# Reading a nanobody interface on a bacterial DUF4160 protein

The target is a bacterial DUF4160 domain-containing protein, or possibly one domain of it: MSPTVFRDGEFRFFFFSREESRPHIHVSHPDGEAKFWLSPTVELARNIGLSSQRIKEAERLVETRQQEIIDAWNNHFCG

The starting binder is a nanobody (VHH): QVQLVESGGGLVQAGGSLRLSCAASGSISDLYRIGWYRQAPGKQRELVAVINFFGSTYYADSVEGRSTISSDNAKNTVYLQLSSLKPEDTAVYYCNAKDMLSSRDGEIPEYWGQGTQVTVSS

Backbone model:
Amino acid sequence: MSPTVFRDGEFRFFFFSREESRPHIHVSHPDGEAKFWLSPTVELARNIGLSSQRIKEAERLVETRQQEIIDAWNNHFCG
Amino acid sequence: QVQLVESGGGLVQAGGSLRLSCAASGSISDLYRIGWYRQAPGKQRELVAVINFFGSTYYADSVEGRSTISSDNAKNTVYLQLSSLKPEDTAVYYCNAKDMLSSRDGEIPEYWGQGTQVTVSS
């Protein structure tokens, strides 16, 4: 299952699948979508359609909640 | 089209210090993250330190307390100051940068320098 982890404004942050073992989070927005790696640091992994400004906004949100997201990843995929 | 040129490596005695520089040129306006990695012979490349567009920094445990990453935006240069160097710090140090530009396939352009050797003698 690909649950929503949190929303903020027009962004939805969610886990899609465990296709890759490295922890990551997807973000959707009306303009497009992106993916961030979560460890060892927050790191942009994909960007389709999002402007530099939207990427900066999304990363700030992911960094602010980084440990919460990593914990959610572990609870969801690793148990 | 981003070029990264590292400098400042060399041979140093244990306990010494070095400052590595990474000068970026080309289409650098959308660079998102600049960092330093290192690779010793026969080992995997490992992250050393990174600075992002906010100025936030991260340091690997192996160098925390002994390193400082900083940027000089006027010169488009990122510095890694290493101190209290140990023989275990011997490696080729690579500058790495990513931008945040979108693409049709989603791939993020990533750029690497050619590396600068750091050798710490005991």

The site runs from a target loop at Pro40 to Val42, along a strand from Glu43 to Ile48, and through a second loop into a helix bearing Ser52, Ile55, Lys56, Glu59, Arg60 and Glu63. The nanobody meets it with three loops, CDR1 to CDR3. Numbering is sequential along each chain, with no antibody scheme. Every structure and binding outcome here is computed, not measured. Each round mutates the running best, initially the starting binder.

## CDR1

Q: Assume lysine is put in place of the binder's Tyr32. Is binding predicted to drop?

A: Yes, steeply. The tyrosine lies against target Leu44 and Glu59 and hydrogen-bonds to the Leu44 backbone. The lysine variant cannot be placed reliably, which suggests that a positive charge near Glu59 is no substitute for those contacts.

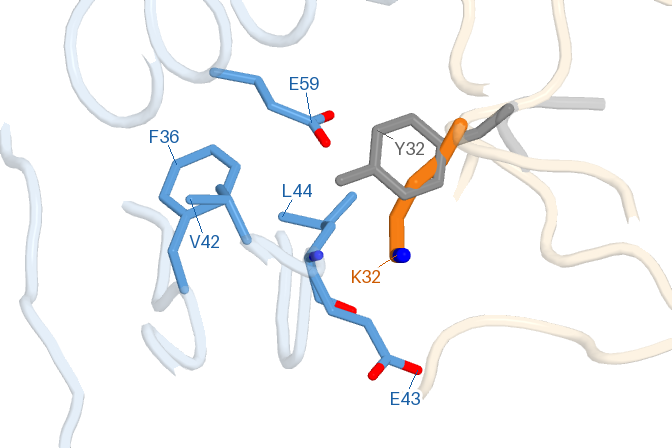
Lysine in place of Tyr32 near target Leu44 and Glu59, with the old side chain gray, the new one orange and target residues blue. Each close-up shows one of several predicted models, with close polar atoms joined by dashes; the text goes by what most predictions agree on, which may be fewer bonds.

Q: What is the expected outcome of asparagine in place of the binder's Asp30?

A: Probably unchanged binding. Both side chains hydrogen-bond to target Ser52, so the charge seems dispensable.

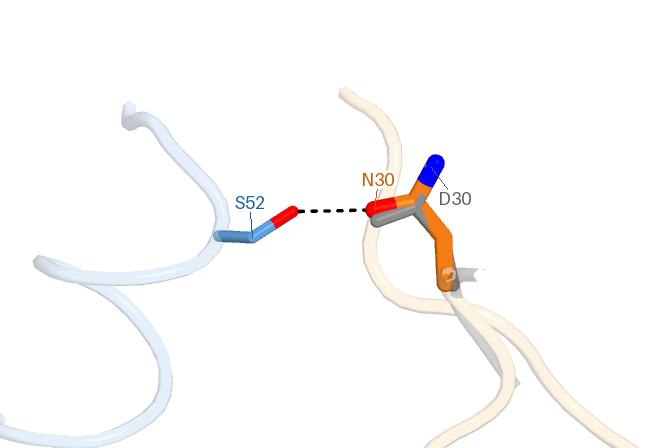
Asparagine in place of Asp30, beside target Ser52.

Q: Does leucine in place of that same Asp30 gain or lose affinity?

A: Neither; predicted affinity is conserved. Leucine gives up the hydrogen bond and only grazes target Ser52, so the bond itself appears to be worth little. Asp30 stays.

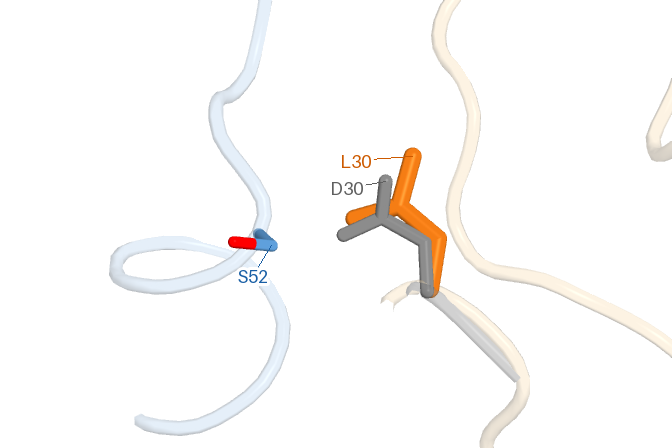
Leucine in place of Asp30, beside target Ser52.

## CDR3 along the strand

Q: Is the binder improved by aspartate in place of its Gly106?

A: It appears not; predicted binding worsens. The glycine pairs backbone to backbone with target Asn47, and the variant has no dependable pose. Any side chain here might crowd the strand or restrict the loop's shape.

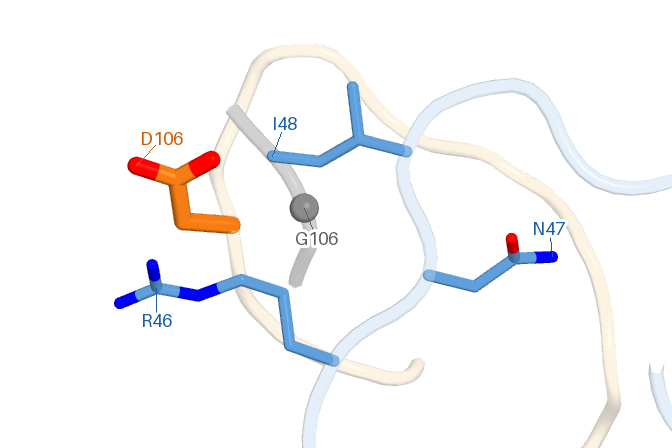
Aspartate in place of Gly106, by target Arg46, Asn47 and Ile48.

Q: Suppose the binder has phenylalanine in place of Lys98. Is binding predicted to fall?

A: Yes, sharply. Lys98 rests against target Glu43 and forms a salt bridge with it. A nonpolar ring cannot pair with that charge, which may be why no convincing complex emerges.

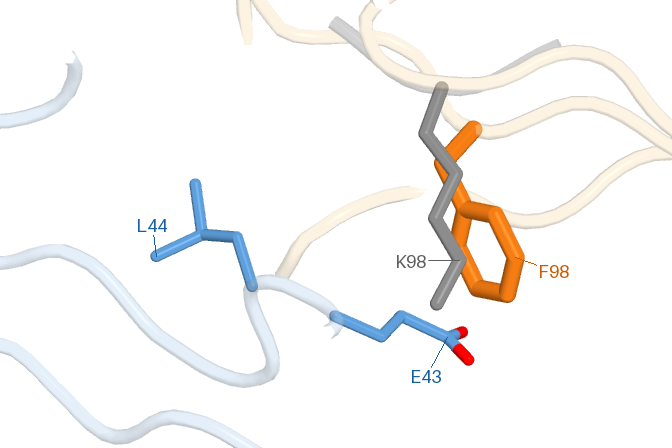
Phenylalanine in place of Lys98, near target Glu43 and Leu44.

## CDR2 and its neighbours at the helix

Q: What should we expect from tyrosine in place of the binder's Phe54?

A: Binding probably stays level. Phenylalanine lies against target Arg60, whereas tyrosine hydrogen-bonds to Glu63. The exchange seems to be an even one, and Phe54 stays.

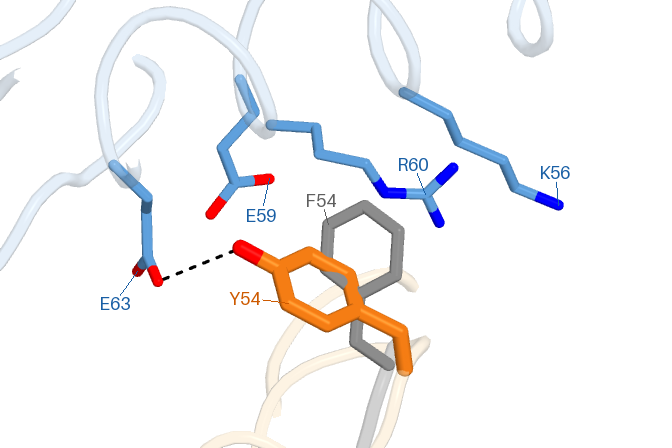
Tyrosine in place of Phe54, by target Lys56, Glu59, Arg60 and Glu63.

Q: Does a binder with arginine in place of Tyr32, glycine in place of Phe53 and glutamine in place of Phe54 gain or lose affinity?

A: It is predicted to lose a great deal. Three rings go at once, from against target Leu44 and Glu59, Lys56, and Arg60 respectively, and no reliable pose remains. Lost packing is a plausible cause, but we cannot single out one mutation.

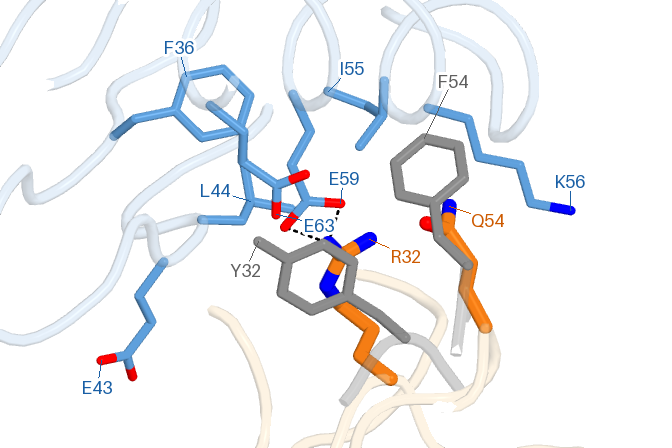
Arginine in place of Tyr32 and glutamine in place of Phe54, with target Leu44, Lys56, Glu59 and Glu63.

Q: Does aspartate in place of the binder's Asn52 improve it?

A: It appears not; predicted binding is far worse. Asparagine hydrogen-bonds to target Glu63, while the variant finds no trustworthy pose. Aspartate has nearly the same shape, so repulsion from Glu63 and nearby Glu59 is the likely explanation.

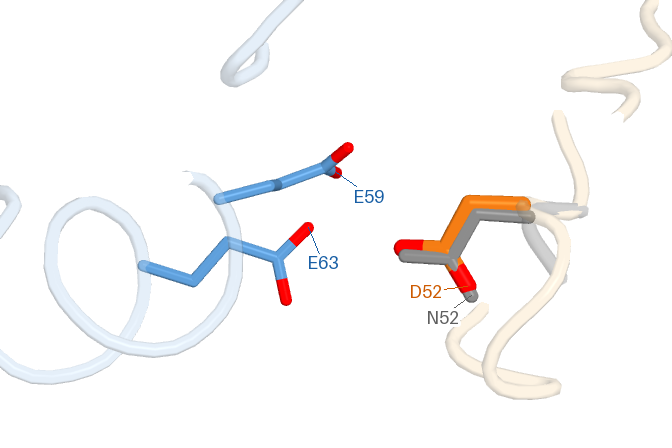
Aspartate in place of Asn52, laid onto the earlier design's pose near target Glu59 and Glu63.

Q: Assume the binder takes aspartate in place of Phe53, leucine in place of Met100 and isoleucine in place of Asp105. Is binding predicted to drop?

A: Yes, heavily. Originally Phe53 leans on target Lys56, Met100 covers Ser52, Ile55 and Lys56, and the backbones of Met100 and Asp105 bond to Asn47 and Arg46 respectively. The variant's placement is uncertain. Its mutations touch both helix and strand contacts, and their effects cannot be separated.

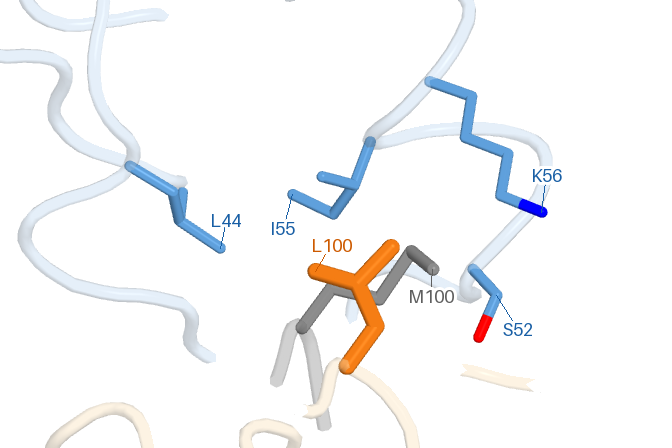
Leucine in place of Met100, among target Leu44, Ser52, Ile55 and Lys56.

## The strand and its flanks

Q: What is the expected outcome of alanine in place of the binder's Gly106?

A: Probably diminished binding. Again there is no dependable pose to show the backbone pairing with target Asn47. Since even a neutral methyl group is unwelcome, the position seems to need glycine's small size or flexibility.

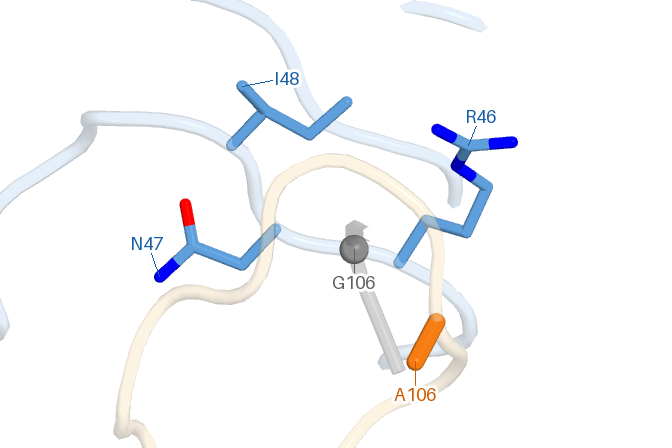
Alanine in place of Gly106, laid onto the earlier design's pose by target Arg46, Asn47 and Ile48.

Q: Is affinity gained or lost with phenylalanine in place of the binder's Tyr58?

A: Neither, by prediction. Both rings sit against target Pro40 and Thr41, so the hydroxyl apparently adds little.

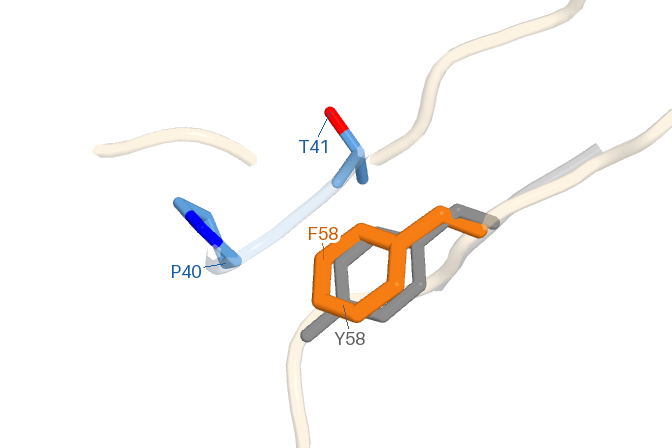
Phenylalanine in place of Tyr58, against target Pro40 and Thr41.

Q: Is the binder improved by isoleucine in place of its Leu101?

A: It appears not; predicted binding hardly moves. Either side chain only brushes target Asn47, leaving little to gain or lose.

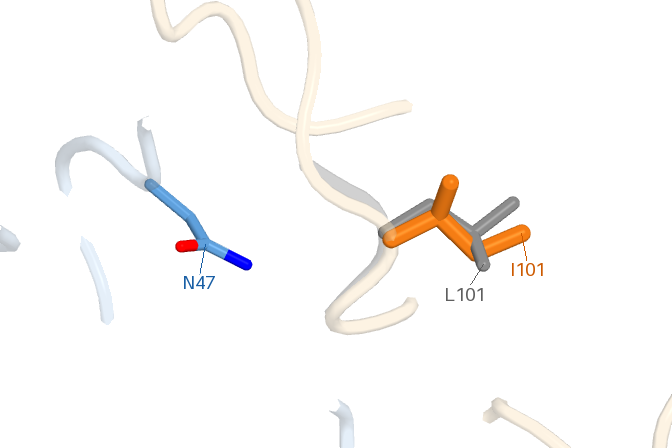
Isoleucine in place of Leu101, near target Asn47.

Q: Suppose we put arginine in place of the binder's Met100. Is binding predicted to weaken?

A: Yes. Methionine bonds through its backbone to target Asn47 and lies over Ser52, Ile55 and Lys56, whereas the variant cannot be placed with confidence. A positive charge probably sits poorly between greasy Ile55 and positive Lys56. The starting binder is still the running best.

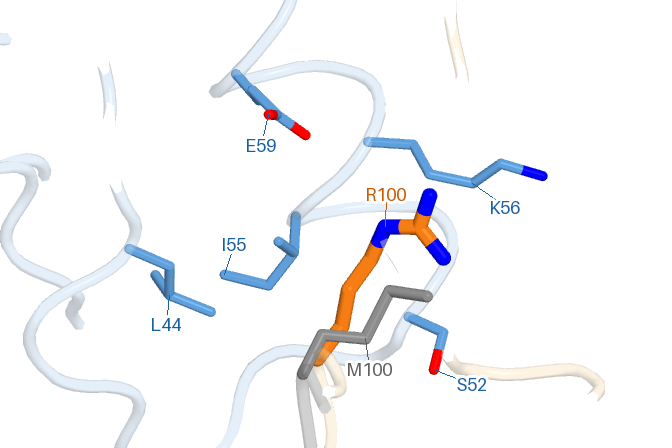
Arginine in place of Met100, near target Ser52, Ile55 and Lys56.

## Between strand and helix

Q: What is the expected outcome of lysine in place of the binder's Asn52?

A: Probably improved binding, and this becomes the running best. Asparagine has its hydrogen bond to target Glu63; lysine forms salt bridges with Glu59 and Glu63 and reaches the Val42 backbone. A long, positive side chain seems to suit this acidic spot, which fits the result with aspartate.

Elsewhere, binder Tyr32 and Lys98 gain bonds to the backbones of target Val42 and Leu44 respectively, while binder Asp30 loses its bond to Ser52 and Arg33 its packing against Glu43.

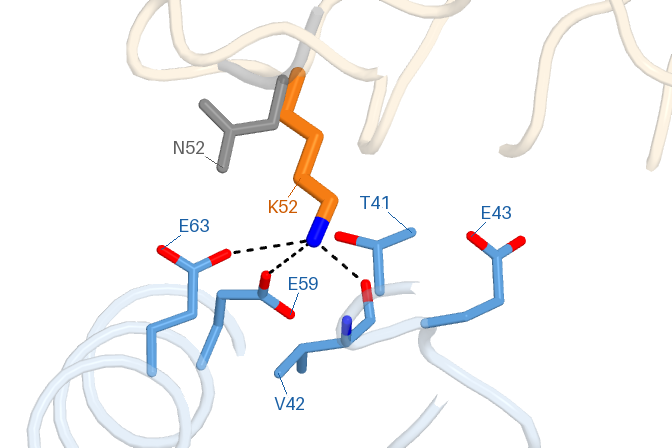
Lysine in place of Asn52, with target Val42, Glu59 and Glu63.

Q: Does leucine in place of the binder's Ile108 gain or lose affinity against this running best?

A: It is predicted to gain, and it joins Lys52 in the running best. Isoleucine touches target Leu44, Arg46 and Asn47, but leucine only Leu44. Binder Tyr32 picks up packing against Ile55, and Lys52 against Glu59. Meanwhile Tyr32 loses its bond to Val42, Phe53 its contact with Glu59, and Met100 its contact with Lys56. These shifts do not clearly explain the gain.

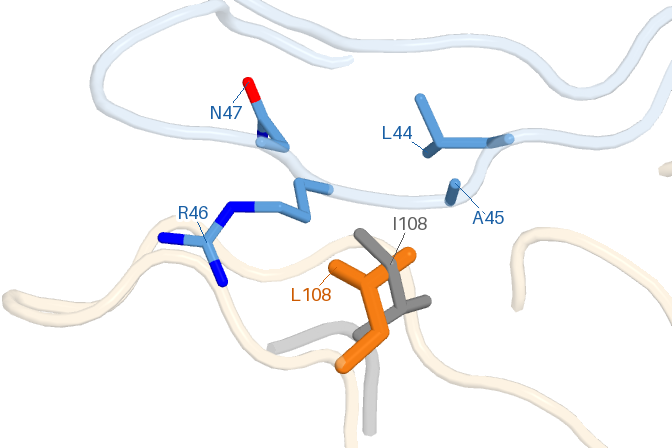
Leucine in place of Ile108, along target Leu44 to Asn47.

Q: Is the binder improved by asparagine in place of Tyr32, threonine in place of Phe54 and valine in place of Met100?

A: It appears so; predicted binding rises, and all three mutations enter the running best. Asn32 keeps the tyrosine's contact with target Leu44 and its hydrogen bond to Glu59, though it gives up Glu43, Ile55 and the Leu44 backbone bond. Thr54 still lies against Glu59 and Arg60, leaves Lys56, and now touches and hydrogen-bonds to Glu63. Methionine has by now kept only target Ser52, whereas Val100 adds Ile55 and restores the backbone bond to Asn47.

Binder Ser56 also bonds to Glu63, and Lys52 trades its Glu59 contacts for packing and a hydrogen bond at Thr41. Smaller side chains may let the loops settle better, but no single mutation can take the credit. Evidently positions 32 and 54 can do without rings, at least in this combination.

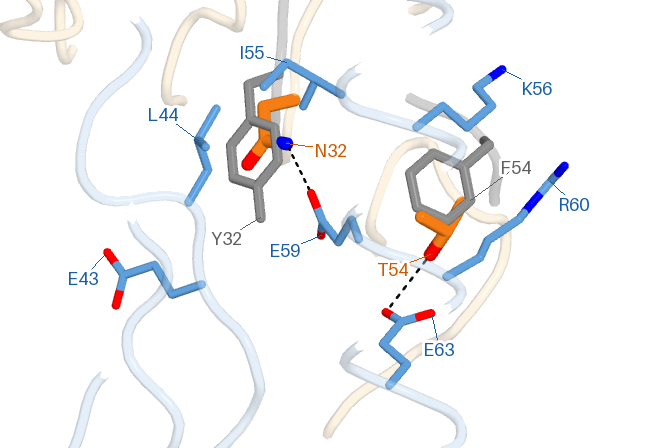
Asparagine in place of Tyr32 and threonine in place of Phe54, with target Leu44, Glu59, Arg60 and Glu63.

Q: Assume tryptophan goes in place of the binder's Phe53. Is binding predicted to drop?

A: Yes, by a wide margin. Phenylalanine rests on target Ile55 and Lys56. Tryptophan keeps both, reaches Ser52, and adds hydrogen bonds to Glu59 and, through its backbone, Lys56. But binder Val100 loses target Ser52, and Leu101 loses Ser51. Perhaps the larger ring displaces CDR3, although the contacts hardly account for so large a fall. Phe53 stays.

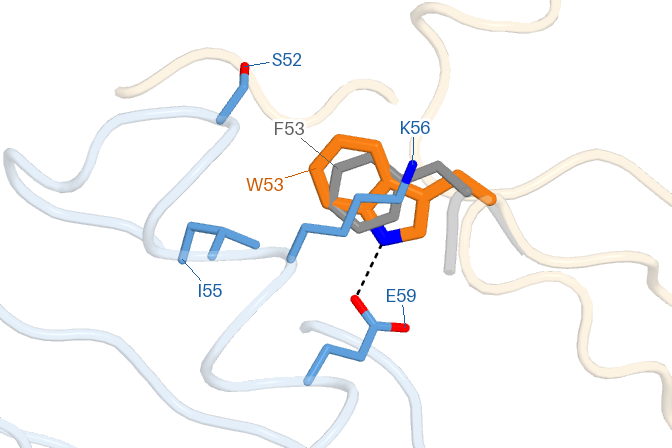
Tryptophan in place of Phe53, against target Ser52, Ile55, Lys56 and Glu59.

Q: What do we expect from threonine in place of the binder's Lys52?

A: Probably diminished binding. Lysine bonds to target Thr41 and the Val42 backbone and forms a salt bridge with Glu63. Threonine makes only glancing contact with Glu59 and Glu63, and binder Leu101 loses Ser51. It seems to lack both the reach and the charge, so Lys52 stays.

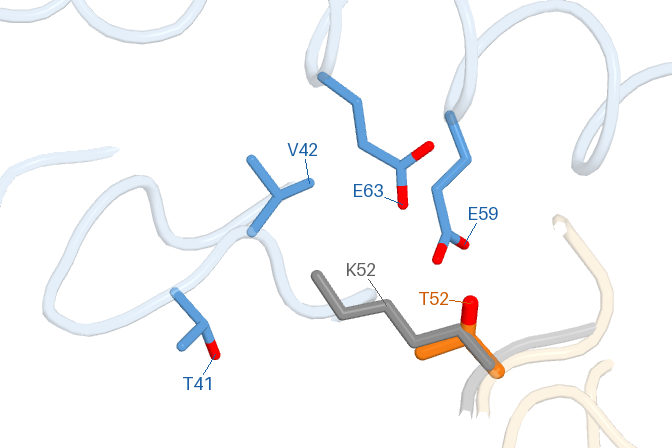
Threonine in place of Lys52, near target Thr41, Val42, Glu59 and Glu63.

## The whole interface

The best design overall carries Asn32, Lys52, Thr54, Val100 and Leu108. Its interface is modelled with confidence, and it is predicted to bind far better than the start.

Its sequence is: QVQLVESGGGLVQAGGSLRLSCAASGSISDLNRIGWYRQAPGKQRELVAVIKFTGSTYYADSVEGRSTISSDNAKNTVYLQLSSLKPEDTAVYYCNAKDVLSSRDGELPEYWGQGTQVTVSS

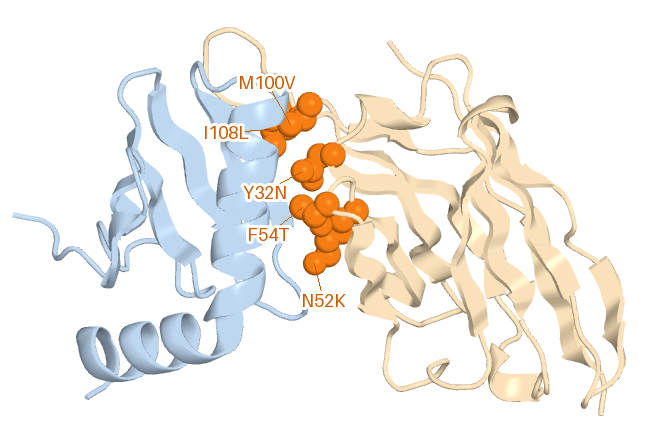
The final complex, with the target pale blue, the binder pale orange and the side chains that differ from the start as orange spheres.

What, then, does this target want? The predictions favor lysines facing its glutamates: binder Lys52 linking target Glu63 to Thr41 and Val42, and Lys98 joining Arg33 at target Glu43. They favor a CDR3 whose backbone bonds to target Arg46 and Asn47, with glycine at binder position 106 and leucine at 108 against target Leu44.

On the helix, they favor moderately sized nonpolar side chains, binder Phe53 and Val100, over target Ile55. Small polar partners, Asn32 for target Glu59 and Thr54 for Glu63, are supported as a set with Val100. Binder positions 30, 58 and 101 tolerate the changes tried in the starting design.

The predictions argue against an acidic or short side chain at binder position 52, phenylalanine at 98, any side chain at 106 and extra bulk at 53. Positive charge needs the right spot: it is favored at 52, but not as lysine at 32 or arginine at 100.